# Side-chain swaps in a minibinder against a Nannocystis transcriptional regulator

The target, an XRE-family helix-turn-helix regulator from Nannocystis: MSEELYDLAREQYERRYMAALAQRIRAIREERGLTQQSVARAAGIASDMVSRLENGHYTSPGLRTLLRIADGMGVPLALLLPDLPGPAASPESTLLALLNSIAQRAQPHELELLLDLAKVVIGRDRP

The starting binder, 79 residues long: DELEEEFEATFRRLKPEMKRAAAEFEEVARAHEERRAADPDYDPDDPEADAEFDAAYRYYQYRMDFFYDMFEFMYLLLQ

Here is the predicted structure of the unmutated complex.
């Protein structure tokens, strides 16, 4: 279980990173008043490639594709790359943040699961 | 031991739900790509062109955030 949970944390980081990259491309493009088609045209890539990346349909772009998109927007590649913390960077500082995130997103039956876990954790610590 | 048992049960309950939600989004994404490829008038700059896909993607992100954060929470508690 521990190795599988670690692998899932790495997958979550990658998923969040690609979502952040997509949002950053969109933000830069809109800031510069560019359309998705005009960026694709300037980058020499398929007309819908920018749309697919921004909307999360294209989650594994190659470095060359990202360079072409950056060139098409007139920015260095580094501006496309978000600065997200890696997985497991600060375990103690993240427990409260994780609990808050879980509580805000849980469906009713998932909240029941969270409460069941909490009862076990609290009961474990009682003398 | 009781904590590990409860976490294992929770993991067994949630992992299939996460995989199902991911598979549902994959199907929406595949169908959207096919519609887009078949439409000669597709305009990616039309704000409505991808509206259904965008909503599905936001819901998918919301669900994945819950599942992965729950798994990380359990991982940290087991340390």
């Amino acid at each position: 279980m521990s190795e599988e949970l670690y692998d899932l944390a790495r997958e979550q980081y990658e998923r969040r990173y690609m979502a952040a990259l997509a949002q950053r491309i969109r933000a830069i493009r809109e800031e510069r008043g560019l359309t998705q088609q005009s960026v694709a045209r300037a980058a020499g890539i398929a007309s819908d490639m920018v749309s697919r990346l921004e909307n999360g349909h294209y989650t594994s772009p190659g470095l060359r594709t990202l360079l072409r998109i950056a060139d098409g927007m007139g920015v260095p590649l580094a501006l496309l790359l978000p600065d997200l913390p890696g997985p497991a960077a600060s375990p103690e500082s993240t427990l409260l943040a994780l609990l808050n995130s879980i509580a805000q997103r849980a469906q009713p039956h998932e909240l029941e699961l969270l409460l069941d876990l909490a009862k076990v954790v609290i009961g474990r610590d009682r003398p | 031991d009781e904590l590990e048992e409860e976490f294992e049960a929770t993991f067994r309950r949630l992992k299939p739900e996460m995989k199902r939600a991911a598979a549902e989004f994959e199907e929406v994404a595949r169908a959207h790509e096919e519609r887009r490829a078949a439409d000669p008038d597709y305009d990616p700059d039309d704000p409505e062109a991808d509206a259904e896909f965008d909503a599905a993607y936001r819901y998918y992100q919301y669900r994945m955030d819950f599942f992965y954060d729950m798994f990380e929470f359990m991982y940290l508690l087991l340390q």

The binder's two helices lie against a mostly helical site. The target offers nonpolar side chains, including Leu5, Leu8, Leu98, Ile102 and Leu117, among charged ones such as Glu4, Arg15 and Glu110. All structures and outcomes here are computed, and none has been checked by experiment.

## L3A/E72A

After L3A/E72A, how well does the binder bind? Probably better than the starting design. Shortening binder Leu3 gives up target Val120 and Val121, leaving Arg124. Binder Ala72 keeps the glutamate's contact with target Leu98 and adds Ala9. Removing a charge from this nonpolar spot may help, though neither swap is tested alone. This candidate becomes the running best.

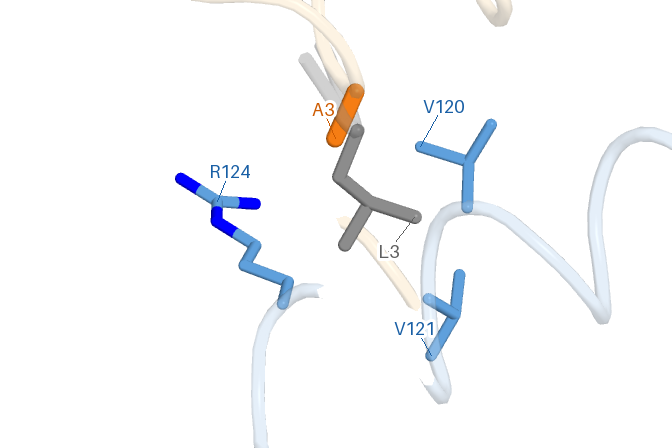
L3A beside target Val120, Val121 and Arg124, with the old side chain gray, the new one orange and target residues blue. Dashes in these pictures mark polar contacts in a single prediction; the text counts only contacts that most of the models share.

## F11V/E33P/Y68R/F73N

Would F11V/E33P/Y68R/F73N be a gain or a loss for binding? A large predicted loss. The candidate has no reliable placement on the target, so its contacts cannot be read. It discards three binder rings: Phe11 and Tyr68, which both cover target Leu8, and Phe73, which sits among target leucines and Ile102. Proline may also disturb the binder's first helix.

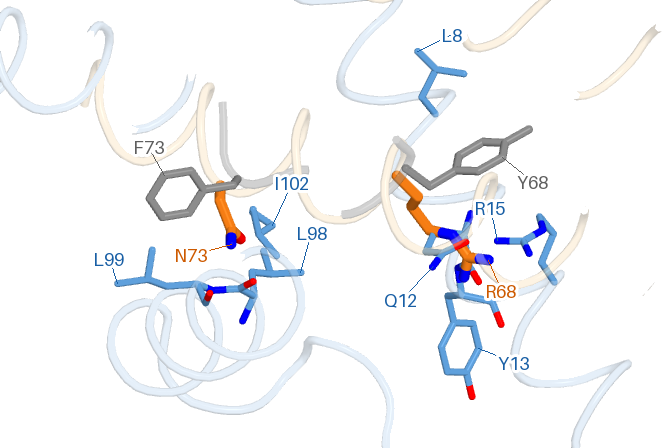
F73N and Y68R, laid onto the earlier design's pose, near target Leu8, Arg15, Leu98 and Ile102.

## F7V/Y57L/Q61N

After F7V/Y57L/Q61N, does the binder attach better? Yes, it is predicted to. Binder Asn61 hydrogen-bonds to target Arg15, which the glutamine only grazed, and binder Leu57 trades target Gly56 for His57. Binder Val7 keeps target Met1 but lets go of Leu117 and Val121, so that ring appears dispensable here. All three swaps carry forward.

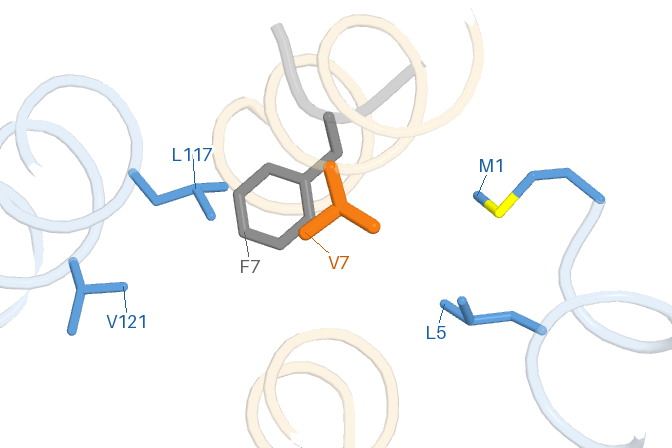
F7V with target Met1, Leu5, Leu117 and Val121.

## F11Y/R63L

Does F11Y/R63L strengthen, weaken or preserve binding? It weakens it, by this estimate. Binder Tyr11 still meets target Glu4 and Leu8 but loses Met1 and Leu5. Binder Leu63 cannot make the arginine's salt bridge to target Glu110. Either the poorer fit or the lost charge pair could be responsible, and the running best stands.

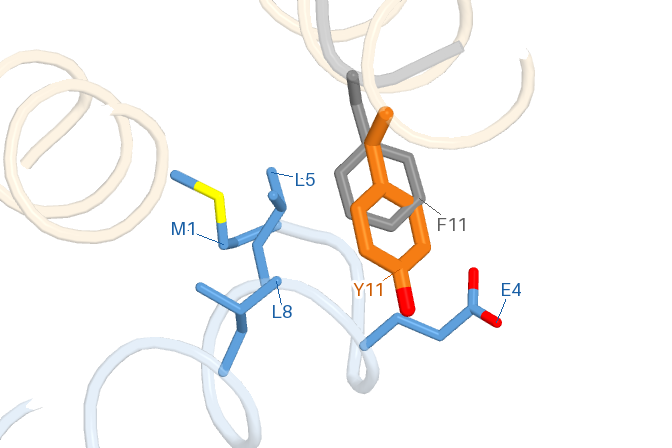
F11Y with target Met1, Glu4, Leu5 and Leu8.

## F53I/M74L/Y75I

What is the expected effect of F53I/M74L/Y75I? It is expected to diminish binding sharply. Binder Ile53 still rests on target His57, but binder Leu74 only brushes target Leu5, where methionine packed, and binder Ile75 loses target Ala9. All three replacements are nonpolar, which suggests that shape and reach matter as well as greasiness.

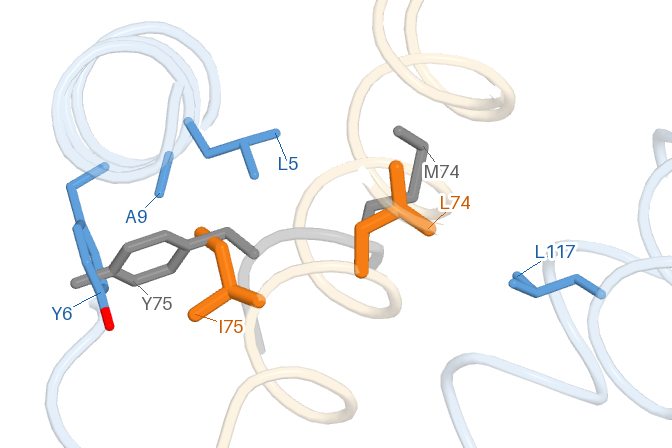
Y75I and M74L with target Leu5, Tyr6, Ala9 and Leu117.

## A3L/D54F/Y59R/M70F

True or false: A3L/D54F/Y59R/M70F would favor binding? True, as modelled. Binder Phe70 keeps methionine's contacts with target Ile102 and Leu114 and extends to Leu113 and Leu117, plausibly filling this nonpolar patch more fully. Binder Phe54 finds target Asn55, the restored Leu3 regains target Val120, and Arg59 has no lasting partner. The four swaps share the credit and enter the running best.

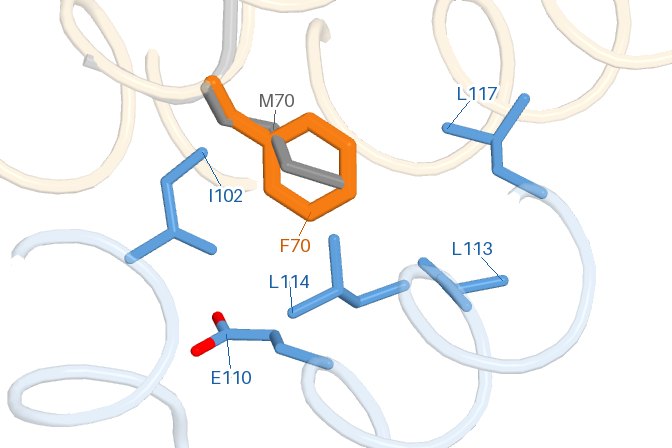
M70F with target Ile102, Leu113, Leu114 and Leu117.

## E6L/E17Q/A72L/Y75H

How well does the binder bind after E6L/E17Q/A72L/Y75H? Probably far less well. Binder Leu6 and Gln17 remove acids near target Asp116 and Glu110, but Gln17 loses the hydrogen bond to target His109. Binder Leu72 trades target Gln12 for Pro87, while His75 leaves target Ala9 and hydrogen-bonds to Ser2. Bulk at binder position 72 may strain a close fit.

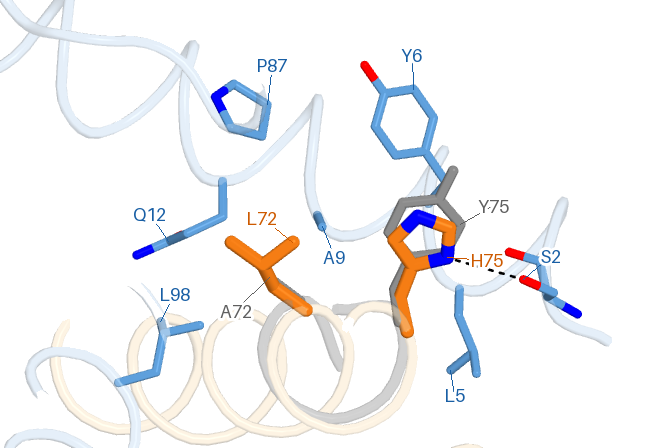
Y75H and A72L with target Ser2, Ala9, Gln12, Pro87 and Leu98.

## E6A/F53Y/F54W/L57F

Is E6A/F53Y/F54W/L57F a gain or a loss? Neither, in the prediction. Binder Ala6 sheds both the like-charge encounter with target Asp116 and the packing on Leu117. Binder Tyr53 adds a hydrogen bond to target His57, Trp54 reaches the same histidine, and Phe57 adds target Gly56. These extra contacts bring no net benefit, and the running best is unchanged.

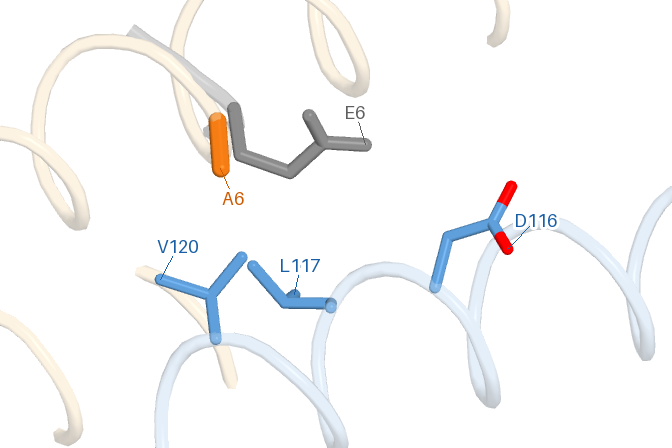
E6A with target Asp116, Leu117 and Val120.

## N61Y/F73V

Does N61Y/F73V make the binder attach better? No, it is predicted to attach much less well. Binder Tyr61 lies against target Ala19 and gives up the backbone hydrogen bond with Arg15. Binder Val73 still touches target Leu95, Leu98, Leu99 and Ile102 but falls short of Leu114. Valine may leave this pocket underfilled, though the lost bond could matter too.

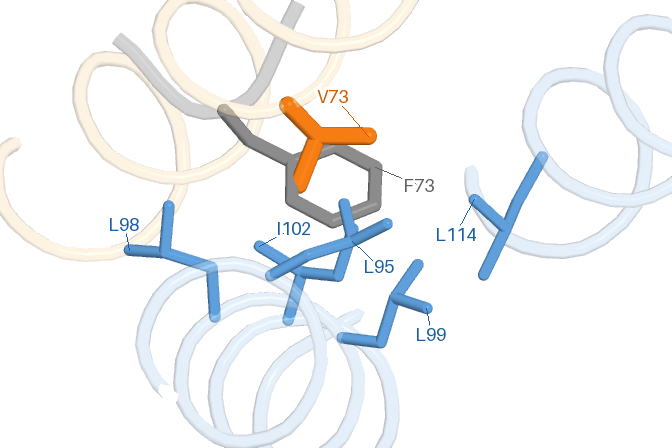
F73V with target Leu95, Leu98, Leu99, Ile102 and Leu114.

## E6Y/E17N/Y68K

Will E6Y/E17N/Y68K strengthen, weaken or preserve binding? It weakens it greatly, by this estimate. Binder Tyr68 spanned target Leu8, Glu11, Gln12 and Arg15, hydrogen-bonding to Glu11. Lysine retains only the like-charged Arg15. Binder Phe11 also loses its packing, suggesting a wider disruption. Binder Tyr6 loses target Leu117, and Asn17's hydrogen bonds to target His109 and Glu110 do not rescue the candidate.

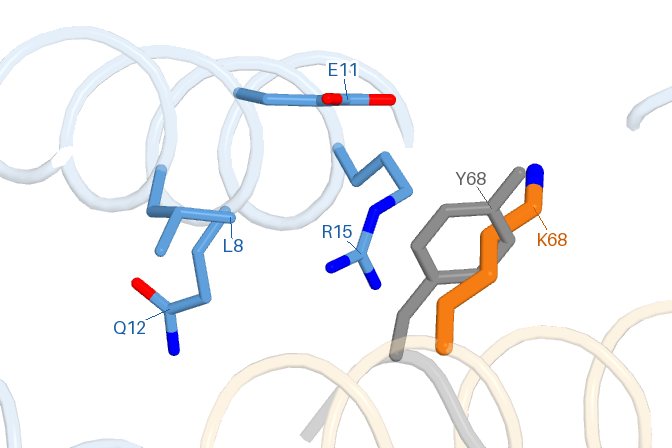
Y68K with target Leu8, Glu11, Gln12 and Arg15.

## R13L/E17M/L57M/Y75N

What should R13L/E17M/L57M/Y75N do to binding? It is expected to diminish it. Binder Leu13 slips back from target Leu113, Met17 loses the hydrogen bond to target His109, and Met57 moves from target His57 to Asn55 and Gly56. Binder Asn75, like isoleucine and histidine before it, misses target Ala9, hinting that tyrosine's reach is useful.

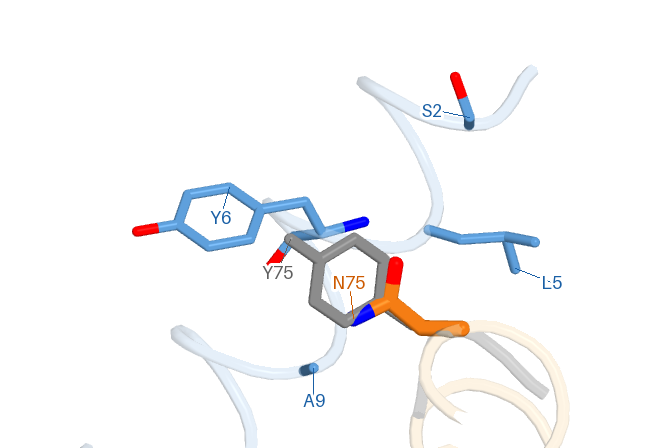
Y75N with target Ser2, Leu5, Tyr6 and Ala9.

## E8V/F66L

True or false: E8V/F66L would favor binding? False; it is predicted to disfavor it strongly. No trustworthy bound arrangement emerges. Binder Glu8 had no stable target partner, whereas Phe66 lay across target Ile102, Arg105, Ala106 and Glu110. Losing that broad ring is the likelier cause, although valine could also weaken the binder's helix.

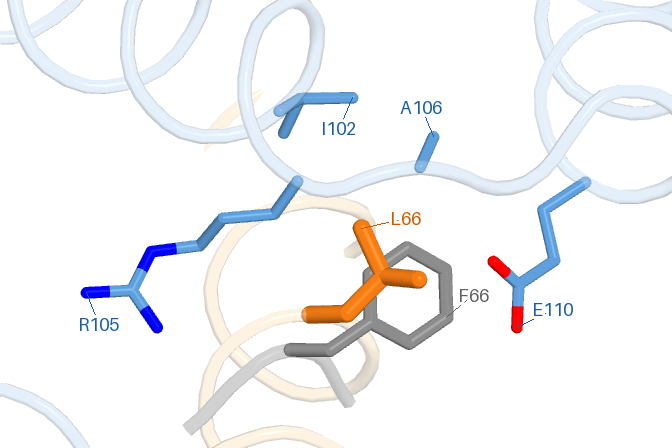
F66L with target Ile102, Arg105, Ala106 and Glu110.

## D1S/M18L/F54W

After D1S/M18L/F54W, how well does the binder bind? Probably about as well as before. Binder Ser1 drops the salt bridge to target Arg124, and position 18 makes no steady target contact either way. Binder Trp54 spreads from target Asn55 onto Ser51, Arg52 and His57. The changes may cancel or each matter little, and none is kept.

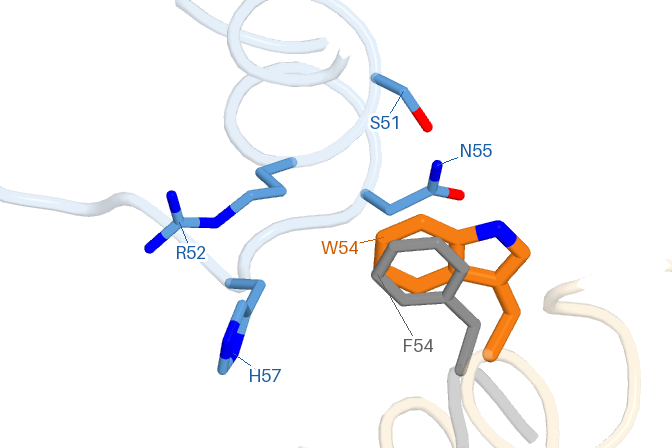
F54W with target Ser51, Arg52, Asn55 and His57.

## D1P/K15I/A72L

Would D1P/K15I/A72L be a gain or a loss? A heavy loss, as computed. The binder forfeits salt bridges from Asp1 to target Arg124 and from Lys15 to target Glu4, while Leu72 again loses target Gln12. The previous candidate did without the Asp1 bridge, so suspicion falls more on the other two swaps.

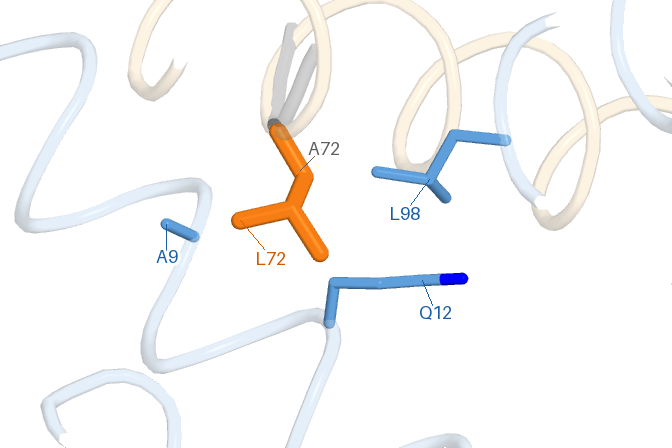
A72L with target Ala9, Gln12 and Leu98.

## F11K/P44H/Y62A

With F11K/P44H/Y62A, does the binder attach better? No, the prediction is that it attaches less well. Binder Lys11 abandons the ring's packing on target Glu4, Leu5 and Leu8, and forms no steady salt bridge in return. Binder Ala62 cannot reach target Arg105 as tyrosine did. The loop's Pro44 hardly met the target, so the missing rings seem the better explanation.

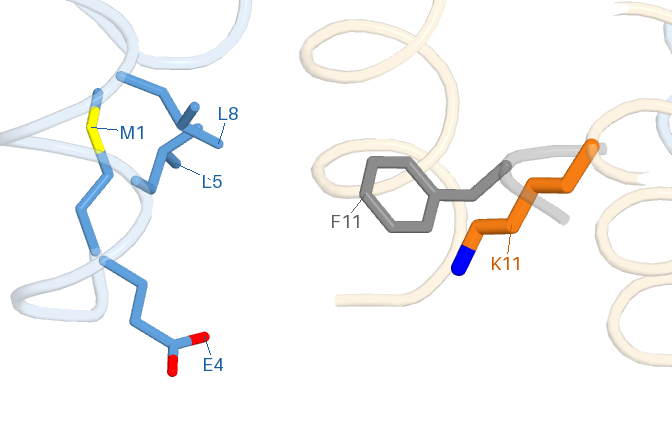
F11K with target Met1, Glu4, Leu5 and Leu8.

## E6Q/E17L

Does E6Q/E17L strengthen, weaken or preserve binding? It preserves it, by this estimate. Binder Gln6 packs against target Asp116, Leu117 and Val120 without the acid's charge. Binder Leu17 removes the charge near target Glu110 but also the hydrogen bond to His109. Neither glutamate appears essential, so changes here probably do not explain the earlier losses by themselves. The running best stays.

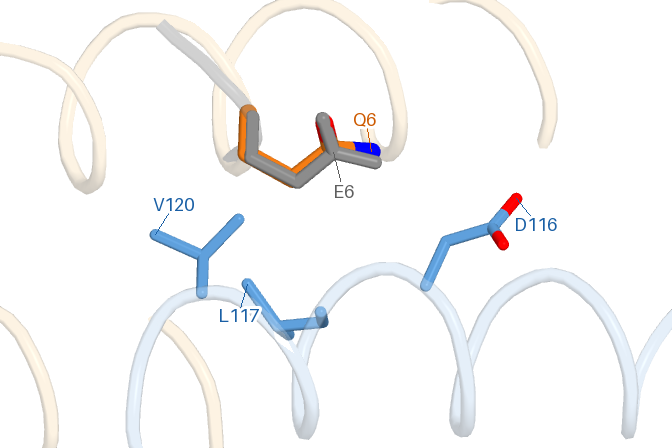
E6Q with target Asp116, Leu117 and Val120.

## R13E/L57Y/M64F

What effect is expected from R13E/L57Y/M64F? A steep drop in predicted binding. Binder Glu13 still packs on target Leu113, Tyr57 loses target His57, and Phe64 merely skims target Gln12 and Arg15. These local changes explain little. Elsewhere, binder Tyr68 loses target Leu8 and its hydrogen bond to Glu11, so the neighboring interface may have been nudged out of place.

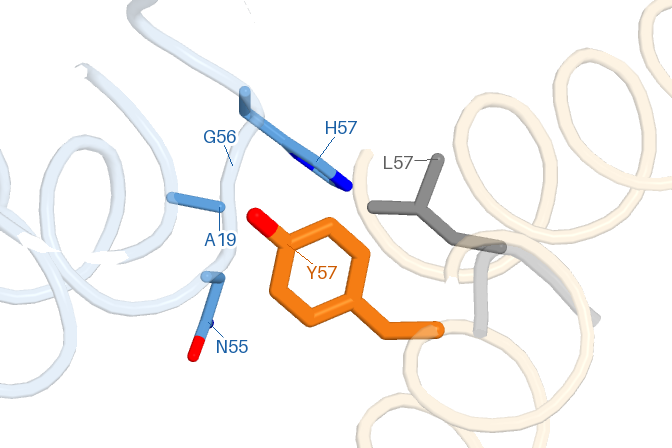
L57Y with target Ala19, Asn55, Gly56 and His57.

## F11L/F53G/F71Q

True or false: F11L/F53G/F71Q would favor binding? False; the modelled binding is far poorer. Binder Phe11 and Phe71 both covered target Leu5 and Leu8, but Leu11 has no steady contact and Gln71 scarcely reaches Leu8. Binder Gly53 gives up target His57 and may loosen its own helix. The salt bridge from binder Lys15 to target Glu4 disappears as well.

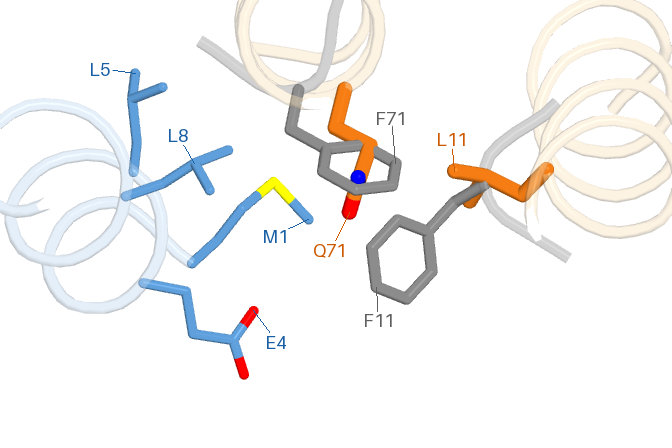
F11L and F71Q with target Met1, Glu4, Leu5 and Leu8.

## The resulting design

The best design overall is the one reached with A3L/D54F/Y59R/M70F: DELEEEVEATFRRLKPEMKRAAAEFEEVARAHEERRAADPDYDPDDPEADAEFFAALRRYNYRMDFFYDFFAFMYLLLQ

It differs from the start by F7V/D54F/Y57L/Y59R/Q61N/M70F/E72A, with Leu3 restored. It is predicted to bind far better, through a confidently modelled interface.

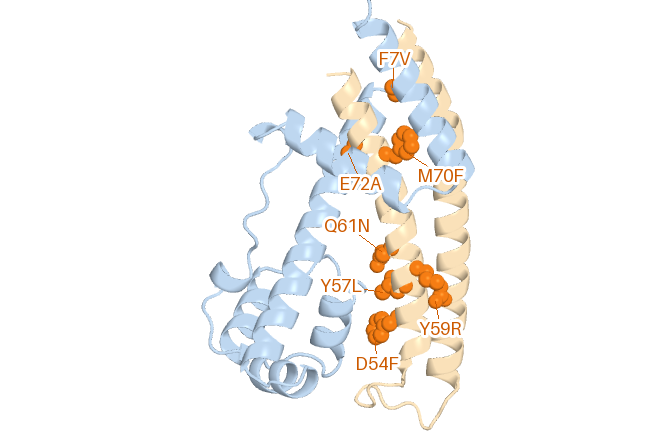
The whole final complex, with the target pale blue, the binder pale orange and side chains that differ from the start as orange spheres.

## What this target wants

The predictions favor aromatic rings over the target's nonpolar patches, though every swap came with others and single-position lessons remain inferences. Binder Phe66, Phe70 and Phe73 cover the surface around target Ile102. Binder Phe11, Tyr68, Phe71 and Tyr75, helped by Met74, cover the helix bearing target Leu5, Leu8 and Ala9. Among them, binder position 72 seems to suit a small alanine.

Around this core, the favored design keeps polar partners: binder Lys15 with target Glu4, binder Arg63 with target Glu110, binder Asn61 and Asp65 with target Arg15, and binder Tyr68 with target Glu11. Binder positions 1, 6, 17 and 54 look more tolerant.

The predictions argue against shrinking the core rings, replacing them with charged or polar groups, or putting leucine at binder position 72. Extra aromatic contact near target His57 and removal of the like charges at binder positions 6 and 17 bring no predicted gain in the combinations tried.